The target is an Ostreidae protein containing a peptidase C51 domain.

Target sequence: MVYSTITALAVGLCFIAQSFAVTKDDIYNEAKKHVGSTKWKLVGNTYKCNIFVDDVFADVGAKCPQRHPLMFWKASPIGANEWGNSNSEYVLRTKCYTHISSVSSKQRGDVIAFPSTSGSGHVGIVSYGNQYISAGDKTVDEKAIPSGKPTTVWRYNYNKQGC

Starting binder sequence: QSLSQLNSEMAQALRDELVATLREYRVIRQFARRIAAEIRAAADDDDDDDDDQAERRRQLAASRRTLGRLARRIPYLIRRLRQLQ

Predicted starting complex, target first:
Amino acid sequence: MVYSTITALAVGLCFIAQSFAVTKDDIYNEAKKHVGSTKWKLVGNTYKCNIFVDDVFADVGAKCPQRHPLMFWKASPIGANEWGNSNSEYVLRTKCYTHISSVSSKQRGDVIAFPSTSGSGHVGIVSYGNQYISAGDKTVDEKAIPSGKPTTVWRYNYNKQGC
Amino acid sequence: QSLSQLNSEMAQALRDELVATLREYRVIRQFARRIAAEIRAAADDDDDDDDDQAERRRQLAASRRTLGRLARRIPYLIRRLRQLQ
């Protein structure tokens, strides 16, 4: 059997592909460099956590889900509650994100969203130490992932063609 | 399929996307220029509907966000192509 040879080749291809594409470290590093920034602060009642996530992915060249992707004059970032929908047609339509079914399988650079039935929800980027980076009311901050809340995790498929 | 052939197919897909992205950028930039001119013309017309001007401003902002995404995607595609050559 040639299982060892196939495994070594698959691992080698993964390393080669990482050198040519957006990586989870690129996404994390982009988010991390904004910690402390007031660029996405709350203005009036307009929370900007989704705009922060959208800007992070856009800034590394990644494809971002949009509400009206075929109408560029109406295109806008999807909201936190849409990121919180594990069956989101907006996210799945990109073909570049995979839903991660268990929060314990999250990785640095994943999108993590906390949907809300009574409000806008919240969304950020998974960090180290069971933390995430998100735009809070005043600044981008890094804080513990809350437990006991509805949570949705998405992973960008940086090795996939077209992504 | 060999690794060399897979890399060649990836490079062609990236070139195709780059060409399409550049074309889309030019089309959207032309639209953004037109709507900006309409916004300026409506500002000189006291009878223009404020709701129409607000809609034009929303369309301009969305178009500029789209242009910004394409502008960031282009250097990524170029970087990927250089790495495969």
């Amino acid at each position: 059997m040639v299982y060892s040879t196939i495994t070594a080749l698959a691992v080698g291809l993964c390393f080669i592909a990482q050198s040519f594409a957006v990586t989870k470290d690129d996404i994390y590093n982009e988010a991390k460099k904004h910690v402390g920034s007031t660029k996405w602060k709350l203005v009036g009642n307009t929370y900007k956590c989704n705009i922060f996530v959208d800007d992070v992915f856009a800034d590394v060249g990644a494809k971002c889900p949009q509400r009206h992707p075929l109408m560029f004059w109406k295109a806008s970032p999807i909201g936190a509650n849409e990121w919180g929908n594990s069956n989101s047609e907006y996210v799945l339509r990109t073909k570049c994100y995979t839903h991660i079914s268990s929060v314990s399988s999250k990785q640095r650079g994943d999108v993590i969203a906390f949907p809300s039935t009574s409000g806008s929800g919240h969304v950020g980027i998974v960090s180290y130490g069971n933390q995430y980076i998100s735009a809070g009311d005043k600044t981008v901050d890094e804080k513990a992932i809350p437990s006991g809340k509805p949570t949705t995790v998405w992973r960008y498929n940086y090795n996939k063609q077209g992504c | 399929q060999s690794l060399s052939q897979l890399n060649s197919e990836m490079a062609q897909a990236l070139r195709d996307e780059l060409v399409a992205t550049l074309r889309e950028y030019r089309v959207i930039r032309q639209f953004a220029r037109r709507i900006a001119a309409e916004i300026r013309a409506a500002a000189d017309d006291d009878d223009d509907d404020d709701d129409d001007q607000a809609e034009r401003r929303r369309q301009l902002a969305a178009s500029r966000r789209t242009l910004g995404r394409l502008a960031r995607r282009i250097p990524y595609l170029i970087r990927r192509l250089r790495q495969l050559q």

All structures and binding effects described here are computed predictions, and none has been measured.

## Trial 1: L84A

The replacement L84A is predicted to be harmless. Leu84 lies near the end of the binder's second helix and has no lasting contact with the target, and neither does the smaller alanine. Elsewhere, binder Arg65 loses its hydrogen bond to the backbone of target Ala75, at no evident cost. The starting design remains the reference, meaning the best design so far, on which each trial is built and against which it is judged.

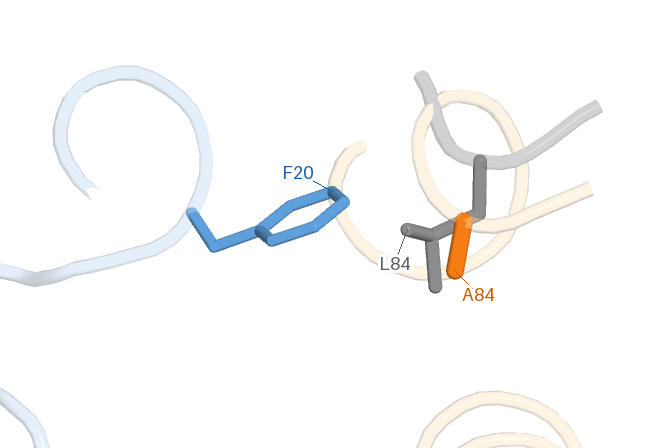
L84A near target Phe20, with the old side chain in gray, the new one in orange and target residues in blue. Only one of the repeated predictions is pictured each time, with dashes for its possible hydrogen bonds; a bond that most other predictions lack is treated as absent in the text.

## Trial 2: Y76H

With Y76H, the binder is less likely to bind, by the model. Tyr76, in the second helix, rests against target Ala21, Val22, Gly61 and Cys163 and hydrogen-bonds to the Cys163 backbone. Histidine keeps only Gly61 from this set, while touching target Val60 and hydrogen-bonding to its backbone. Binder Gln83 also gains a hydrogen bond to target Ser19.

The new bonds do not make up the difference, perhaps because the smaller, more polar ring covers this largely nonpolar patch less well. Tyr76 stays.

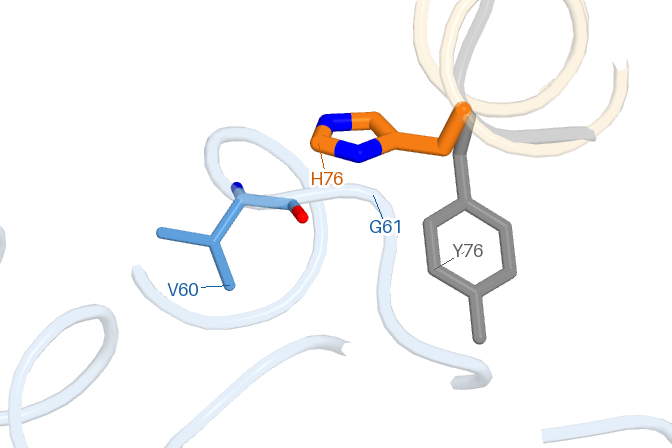
Y76H beside target Val60 and Gly61, with the old binder superimposed on the new pose.

## Trial 3: E17Y

E17Y is predicted to be very harmful. In the reference, Glu17 reaches from the first helix to form a salt bridge with target Lys63. With tyrosine there, the model finds no reliable arrangement of the complex, so the new contacts are unknown. Tyrosine removes the negative charge that complements the lysine and adds a bulky ring, and either change could be responsible. Glu17 is retained.

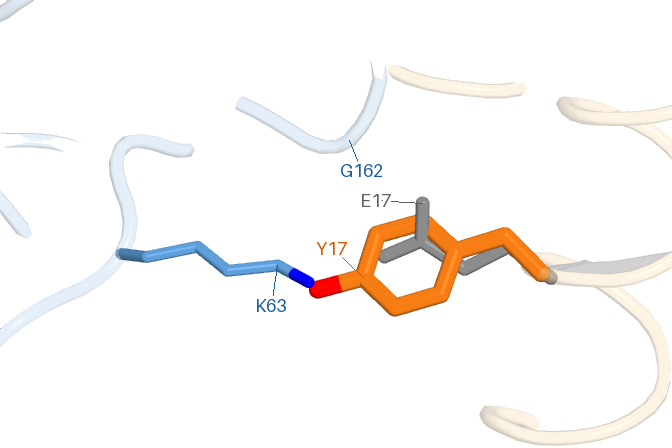
E17Y near target Lys63 and Gly162, with the variant superimposed on the reference pose.

## Trial 4: A62K

A62K leaves the binder far less likely to bind, by the model. Binder Ala62, in the second helix, fits against target Trp73 and Lys74, whereas the lysine variant cannot be placed on the target with confidence. A methyl group suits a spot where two surfaces come close. A long, positive side chain probably crowds the target loop and may also be repelled by its Lys74. The reference keeps alanine.

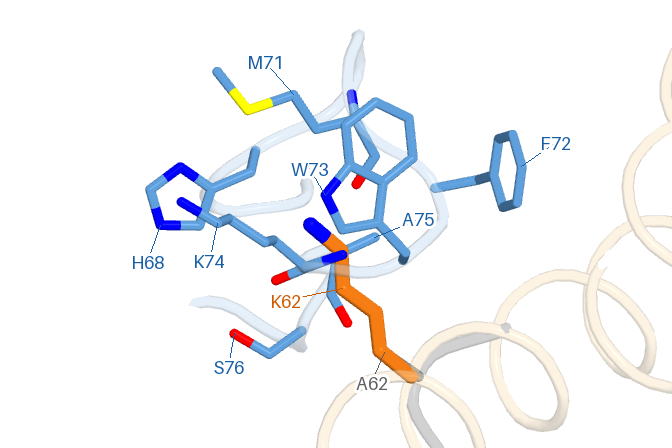
A62K beside target His68 and the stretch from Met71 to Ser76, with the variant superimposed on the reference pose.

## Trial 5: R73F

The prediction for R73F is that it is strongly harmful. Arg73, in the binder's second helix, hydrogen-bonds to the backbones of target Gly61, Gly162 and Cys163. It also lies against target Lys63, despite their shared positive charge. The phenylalanine variant yields no dependable pose.

Phenylalanine removes the like-charge pairing, but its ring cannot donate hydrogen bonds to backbone oxygens. Those bonds appear to be worth more than any repulsion costs, although the ring's shape may also fit poorly. Arg73 remains.

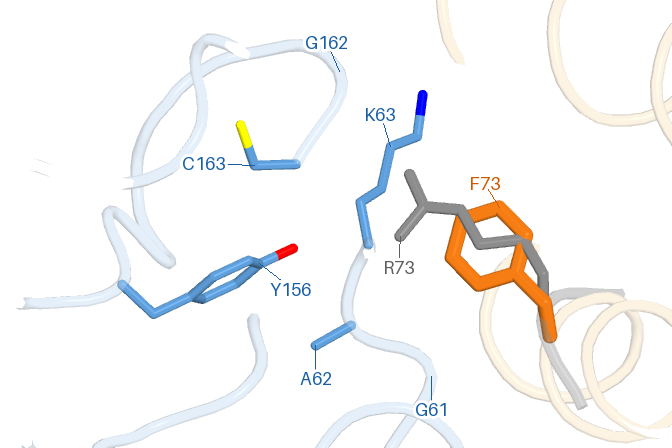
R73F among target Gly61, Ala62, Lys63, Tyr156, Gly162 and Cys163, with the variant superimposed on the reference pose.

## Trial 6: R65Y

R65Y makes the binder much more likely to bind, by the model. Arg65, in the second helix, offers only a hydrogen bond to the backbone of target Ala75, which already seemed dispensable in trial 1. Tyrosine instead hydrogen-bonds to target Asp54 and nestles against Asp54, Gln66, Ala75, Ser76 and Pro77.

The gain plausibly comes from the two parts of tyrosine working together. Its flat ring covers the target loop, including nonpolar alanine and proline, while its hydroxyl supplies a partner for the aspartate. The variant with Tyr65 becomes the reference.

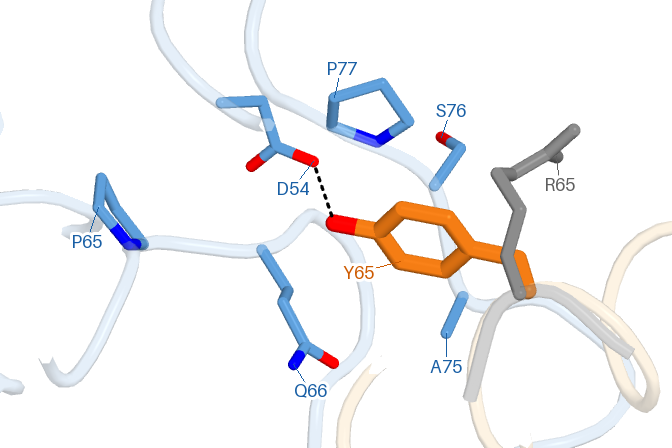
R65Y among target Asp54, Pro65, Gln66, Ala75, Ser76 and Pro77.

## Trial 7: Q59M

Q59M is predicted to be harmless, though it brings no benefit. Binder Gln59, in the second helix, leans on target Trp73, and methionine does the same. The two side chains have similar reach, and making this one less polar adds no new partner. The reference keeps Gln59.

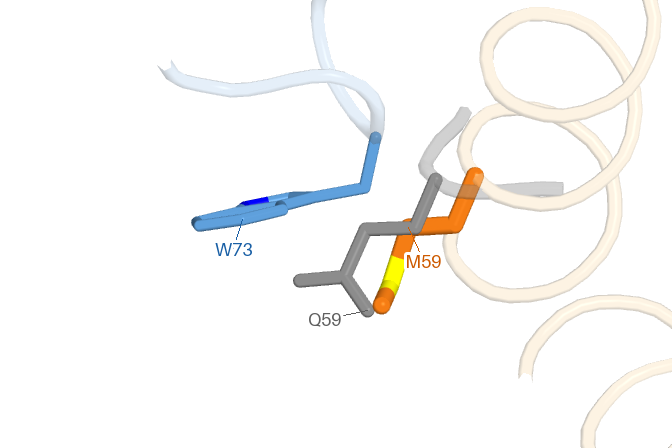
Q59M next to target Trp73.

## Trial 8: Y65K

By the model, Y65K makes binding far less likely. It removes the binder ring that spans target Asp54, Gln66 and the Ala75 to Pro77 stretch, and no trustworthy pose emerges. Lysine could in principle pair with Asp54, but its thin, flexible chain has no broad face to lay on the loop. Since arginine also does much worse than tyrosine here, positive charge seems a poor substitute for the ring. Tyr65 stays.

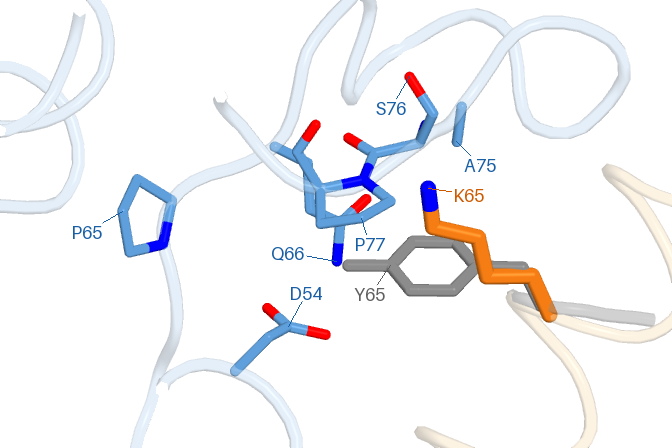
Y65K among target Asp54, Pro65, Gln66, Ala75, Ser76 and Pro77, with the variant superimposed on the reference pose.

## Trial 9: R69Q

R69Q is predicted to be helpful. Arg69, one helical turn from binder Tyr65, forms a salt bridge with target Asp54 and touches Ala58. Glutamine keeps a link to Asp54 through a hydrogen bond and lies against target Cys64 in place of Ala58.

A salt bridge is therefore not always the best use of an acidic neighbor. With Tyr65 already engaging Asp54, a smaller, uncharged side chain may settle more easily into the space beside Cys64. The new reference carries both Tyr65 and Gln69.

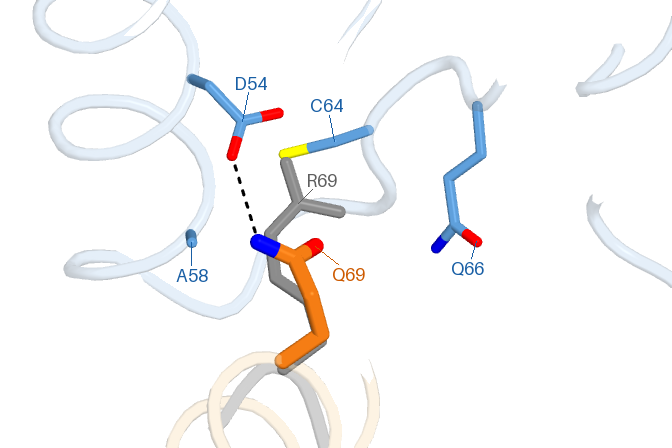
R69Q near target Asp54, Ala58, Cys64 and Gln66.

## Trial 10: P75K

After P75K, the binder is about as likely to bind as before, by the model. Neither proline nor lysine at this position in the second helix makes sustained contact with the target. Proline often disturbs a helix, so its removal might be expected to help, but no such effect shows here. The replacement is not carried forward.

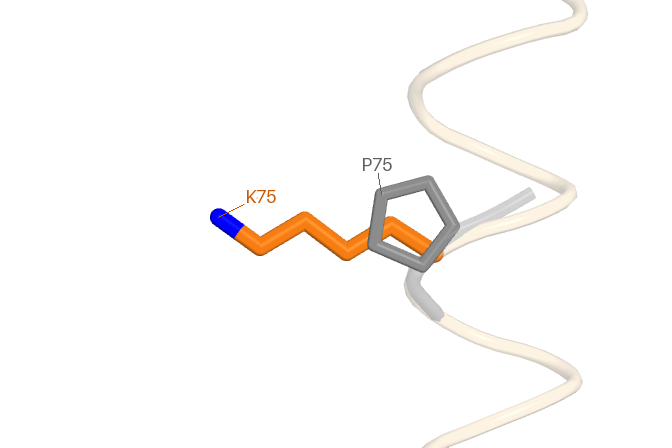
P75K, with no target residue close enough to be drawn.

## Trial 11: E9Q

The model finds E9Q harmless. Glu9, in the binder's first helix, has no regular partner on the target, and glutamine gains none. The replacement removes a negative charge while preserving size, and that charge appears unimportant here, where there is no salt bridge to lose. The reference is unchanged.

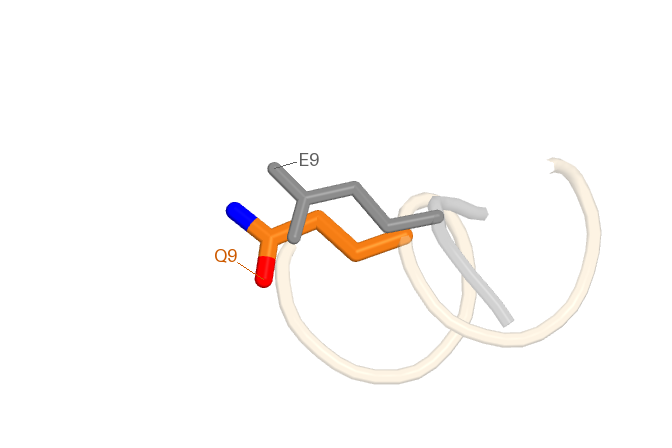
E9Q, with no target residue within drawing range.

## Trial 12: M10E

M10E is predicted to be neutral for binding. Neither Met10 nor its replacement, in the first helix, holds a contact with the target. Even a switch from a nonpolar to a charged side chain is tolerated, probably because the interface does not use this position. Met10 is kept.

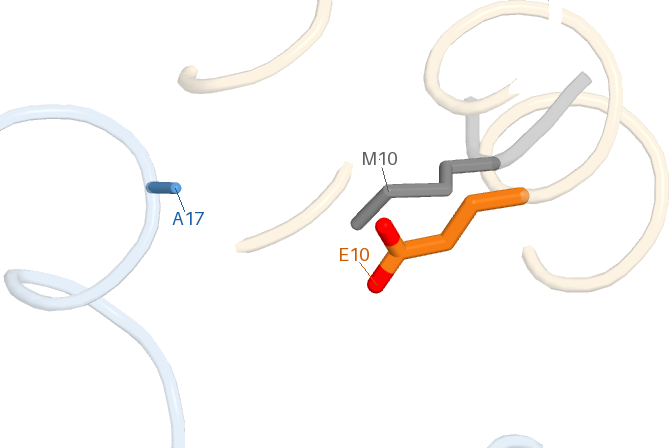
M10E in the vicinity of target Ala17.

## Trial 13: Y65V

Y65V is very harmful, according to the prediction. Binder Tyr65 provides both a hydrogen bond to target Asp54 and broad contact with the neighboring loop, and the valine variant has no credible pose. Valine is nonpolar, but it is short, lacks a hydroxyl and is branched in a way that helices disfavor.

Together with arginine and lysine, this suggests that neither length nor hydrophobicity alone is enough. These trials do not separate the value of tyrosine's ring from that of its hydroxyl. The reference retains Tyr65.

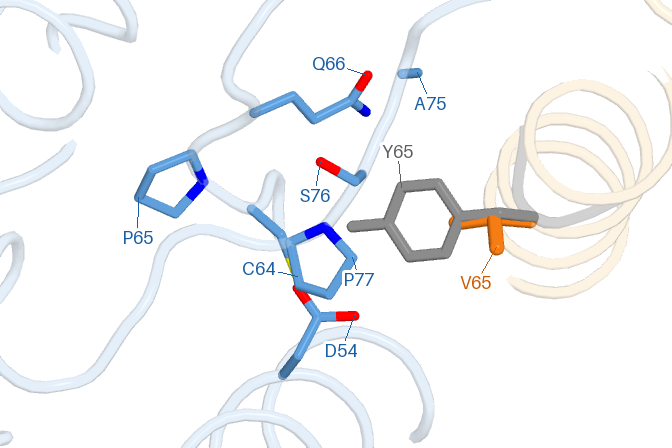
Y65V among target Asp54, Cys64, Pro65, Gln66, Ala75, Ser76 and Pro77, with the variant superimposed on the reference pose.

## Trial 14: Q69M

With Q69M, the modelled likelihood of binding is essentially unchanged. Binder Gln69 hydrogen-bonds to target Asp54 and touches Cys64. Methionine gives up the bond, keeps the Cys64 contact and adds one with target Ala58.

This refines the reading of trial 9. The hydrogen bond is apparently not essential, or nonpolar contact can compensate for it. What glutamine and methionine share is moderate size, no charge and contact with Cys64. Gln69 remains in the reference.

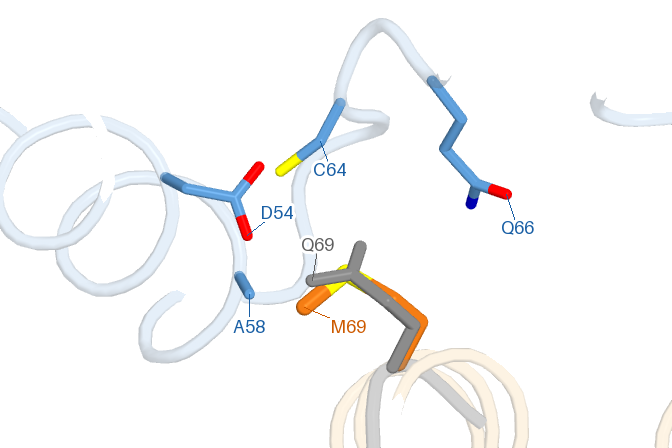
Q69M near target Asp54, Ala58, Cys64 and Gln66.

## Trial 15: I35M

I35M is predicted to be neither helpful nor harmful. Ile35 belongs to the binder's first helix and does not steadily touch the target. Methionine is longer and more flexible but finds no partner either, so the interface has little reason to change. Ile35 stays.

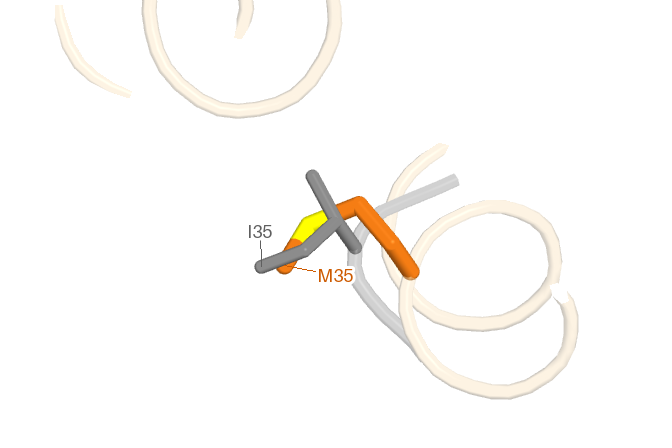
I35M, with no target residue near enough to appear.

## Trial 16: A13V

For A13V, the predicted effect is harmless. Binder Ala13, in the first helix, only grazes target Gln161, and the larger valine makes fuller contact with it. That contact brings no evident gain, possibly because Gln161 is a flexible polar residue near the end of the target chain. The reference keeps alanine.

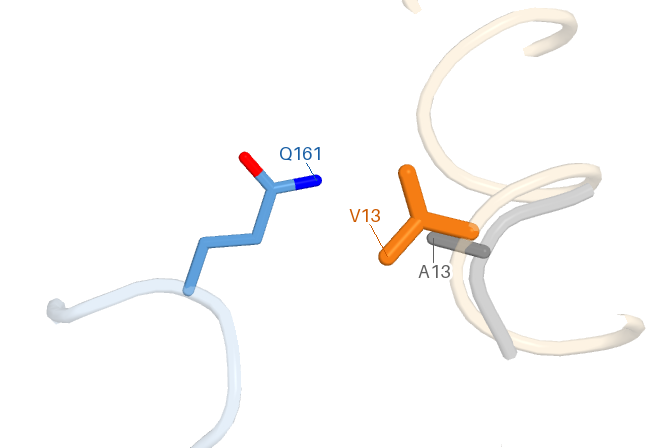
A13V beside target Gln161.

## Trial 17: A13N

A13N leaves the binder no more or less likely to bind, by the model. Like valine, asparagine turns alanine's glancing touch on target Gln161 into closer contact. Polar and nonpolar replacements fare alike, which suggests that this position contributes little. The replacement is not adopted.

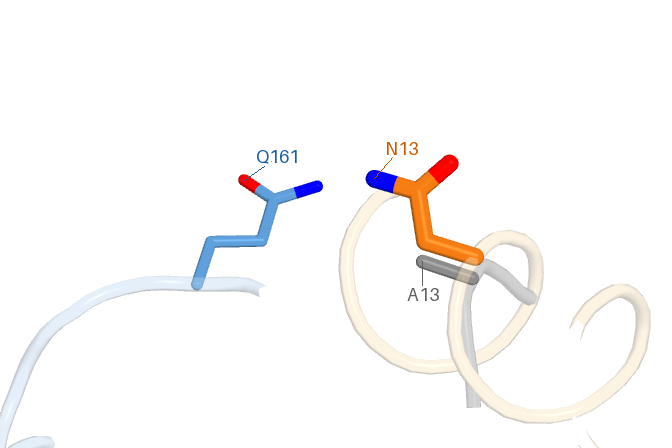
A13N beside target Gln161.

## The resulting design

The best design overall carries R65Y and R69Q. It is far more likely to bind than the starting design, by the model, and its interface is predicted with confidence.

Final binder sequence: QSLSQLNSEMAQALRDELVATLREYRVIRQFARRIAAEIRAAADDDDDDDDDQAERRRQLAASRYTLGQLARRIPYLIRRLRQLQ

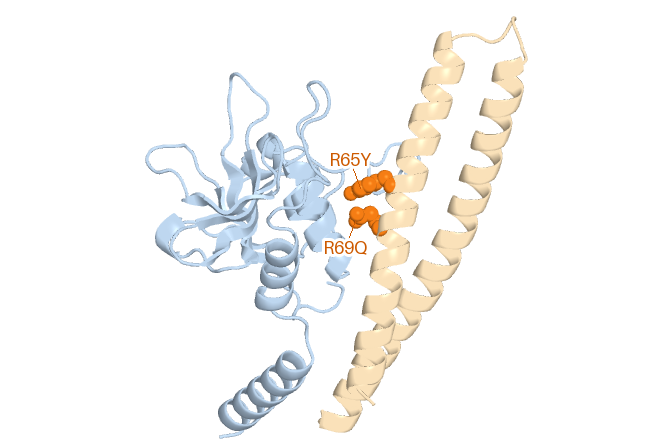
The whole final complex, with the target in pale blue, the binder in pale orange and the side chains that differ from the start as orange spheres.

## What the target wants from a binder

The predictions favor an interface carried mainly by one face of the binder's second helix. Position 65 does best with tyrosine, which covers the target loop around Ala75 to Pro77 and hydrogen-bonds to Asp54. Position 69 suits a medium-sized, uncharged residue, glutamine or methionine, against target Cys64. Position 62 appears to need a small side chain beside target Trp73 and Lys74. Arginine is favored at 73 for its bonds to the target backbone, and tyrosine at 76 against target Val22 and Gly61. From the first helix, Glu17 supplies a negative charge for target Lys63.

Other modelled contacts are untested by replacement. Binder Ile28, Phe31, Ser63 and Thr66 gather around target Phe72, and binder Arg72 forms salt bridges with target Asp55 and Asp59. Binder Leu3 and Leu6 meet target Leu13, while binder Gln83 touches target Phe20.

The predictions argue against arginine, lysine or valine at binder position 65, arginine at 69, lysine at 62, histidine at 76, and the aromatic replacements tried at 17 and 73. Positions 9, 10, 13, 35, 59, 75 and 84 tolerate the replacements tried but gain nothing from them. An added contact does not guarantee better predicted binding, and the gains here come from matching side-chain shape and chemistry to the surface around target Asp54.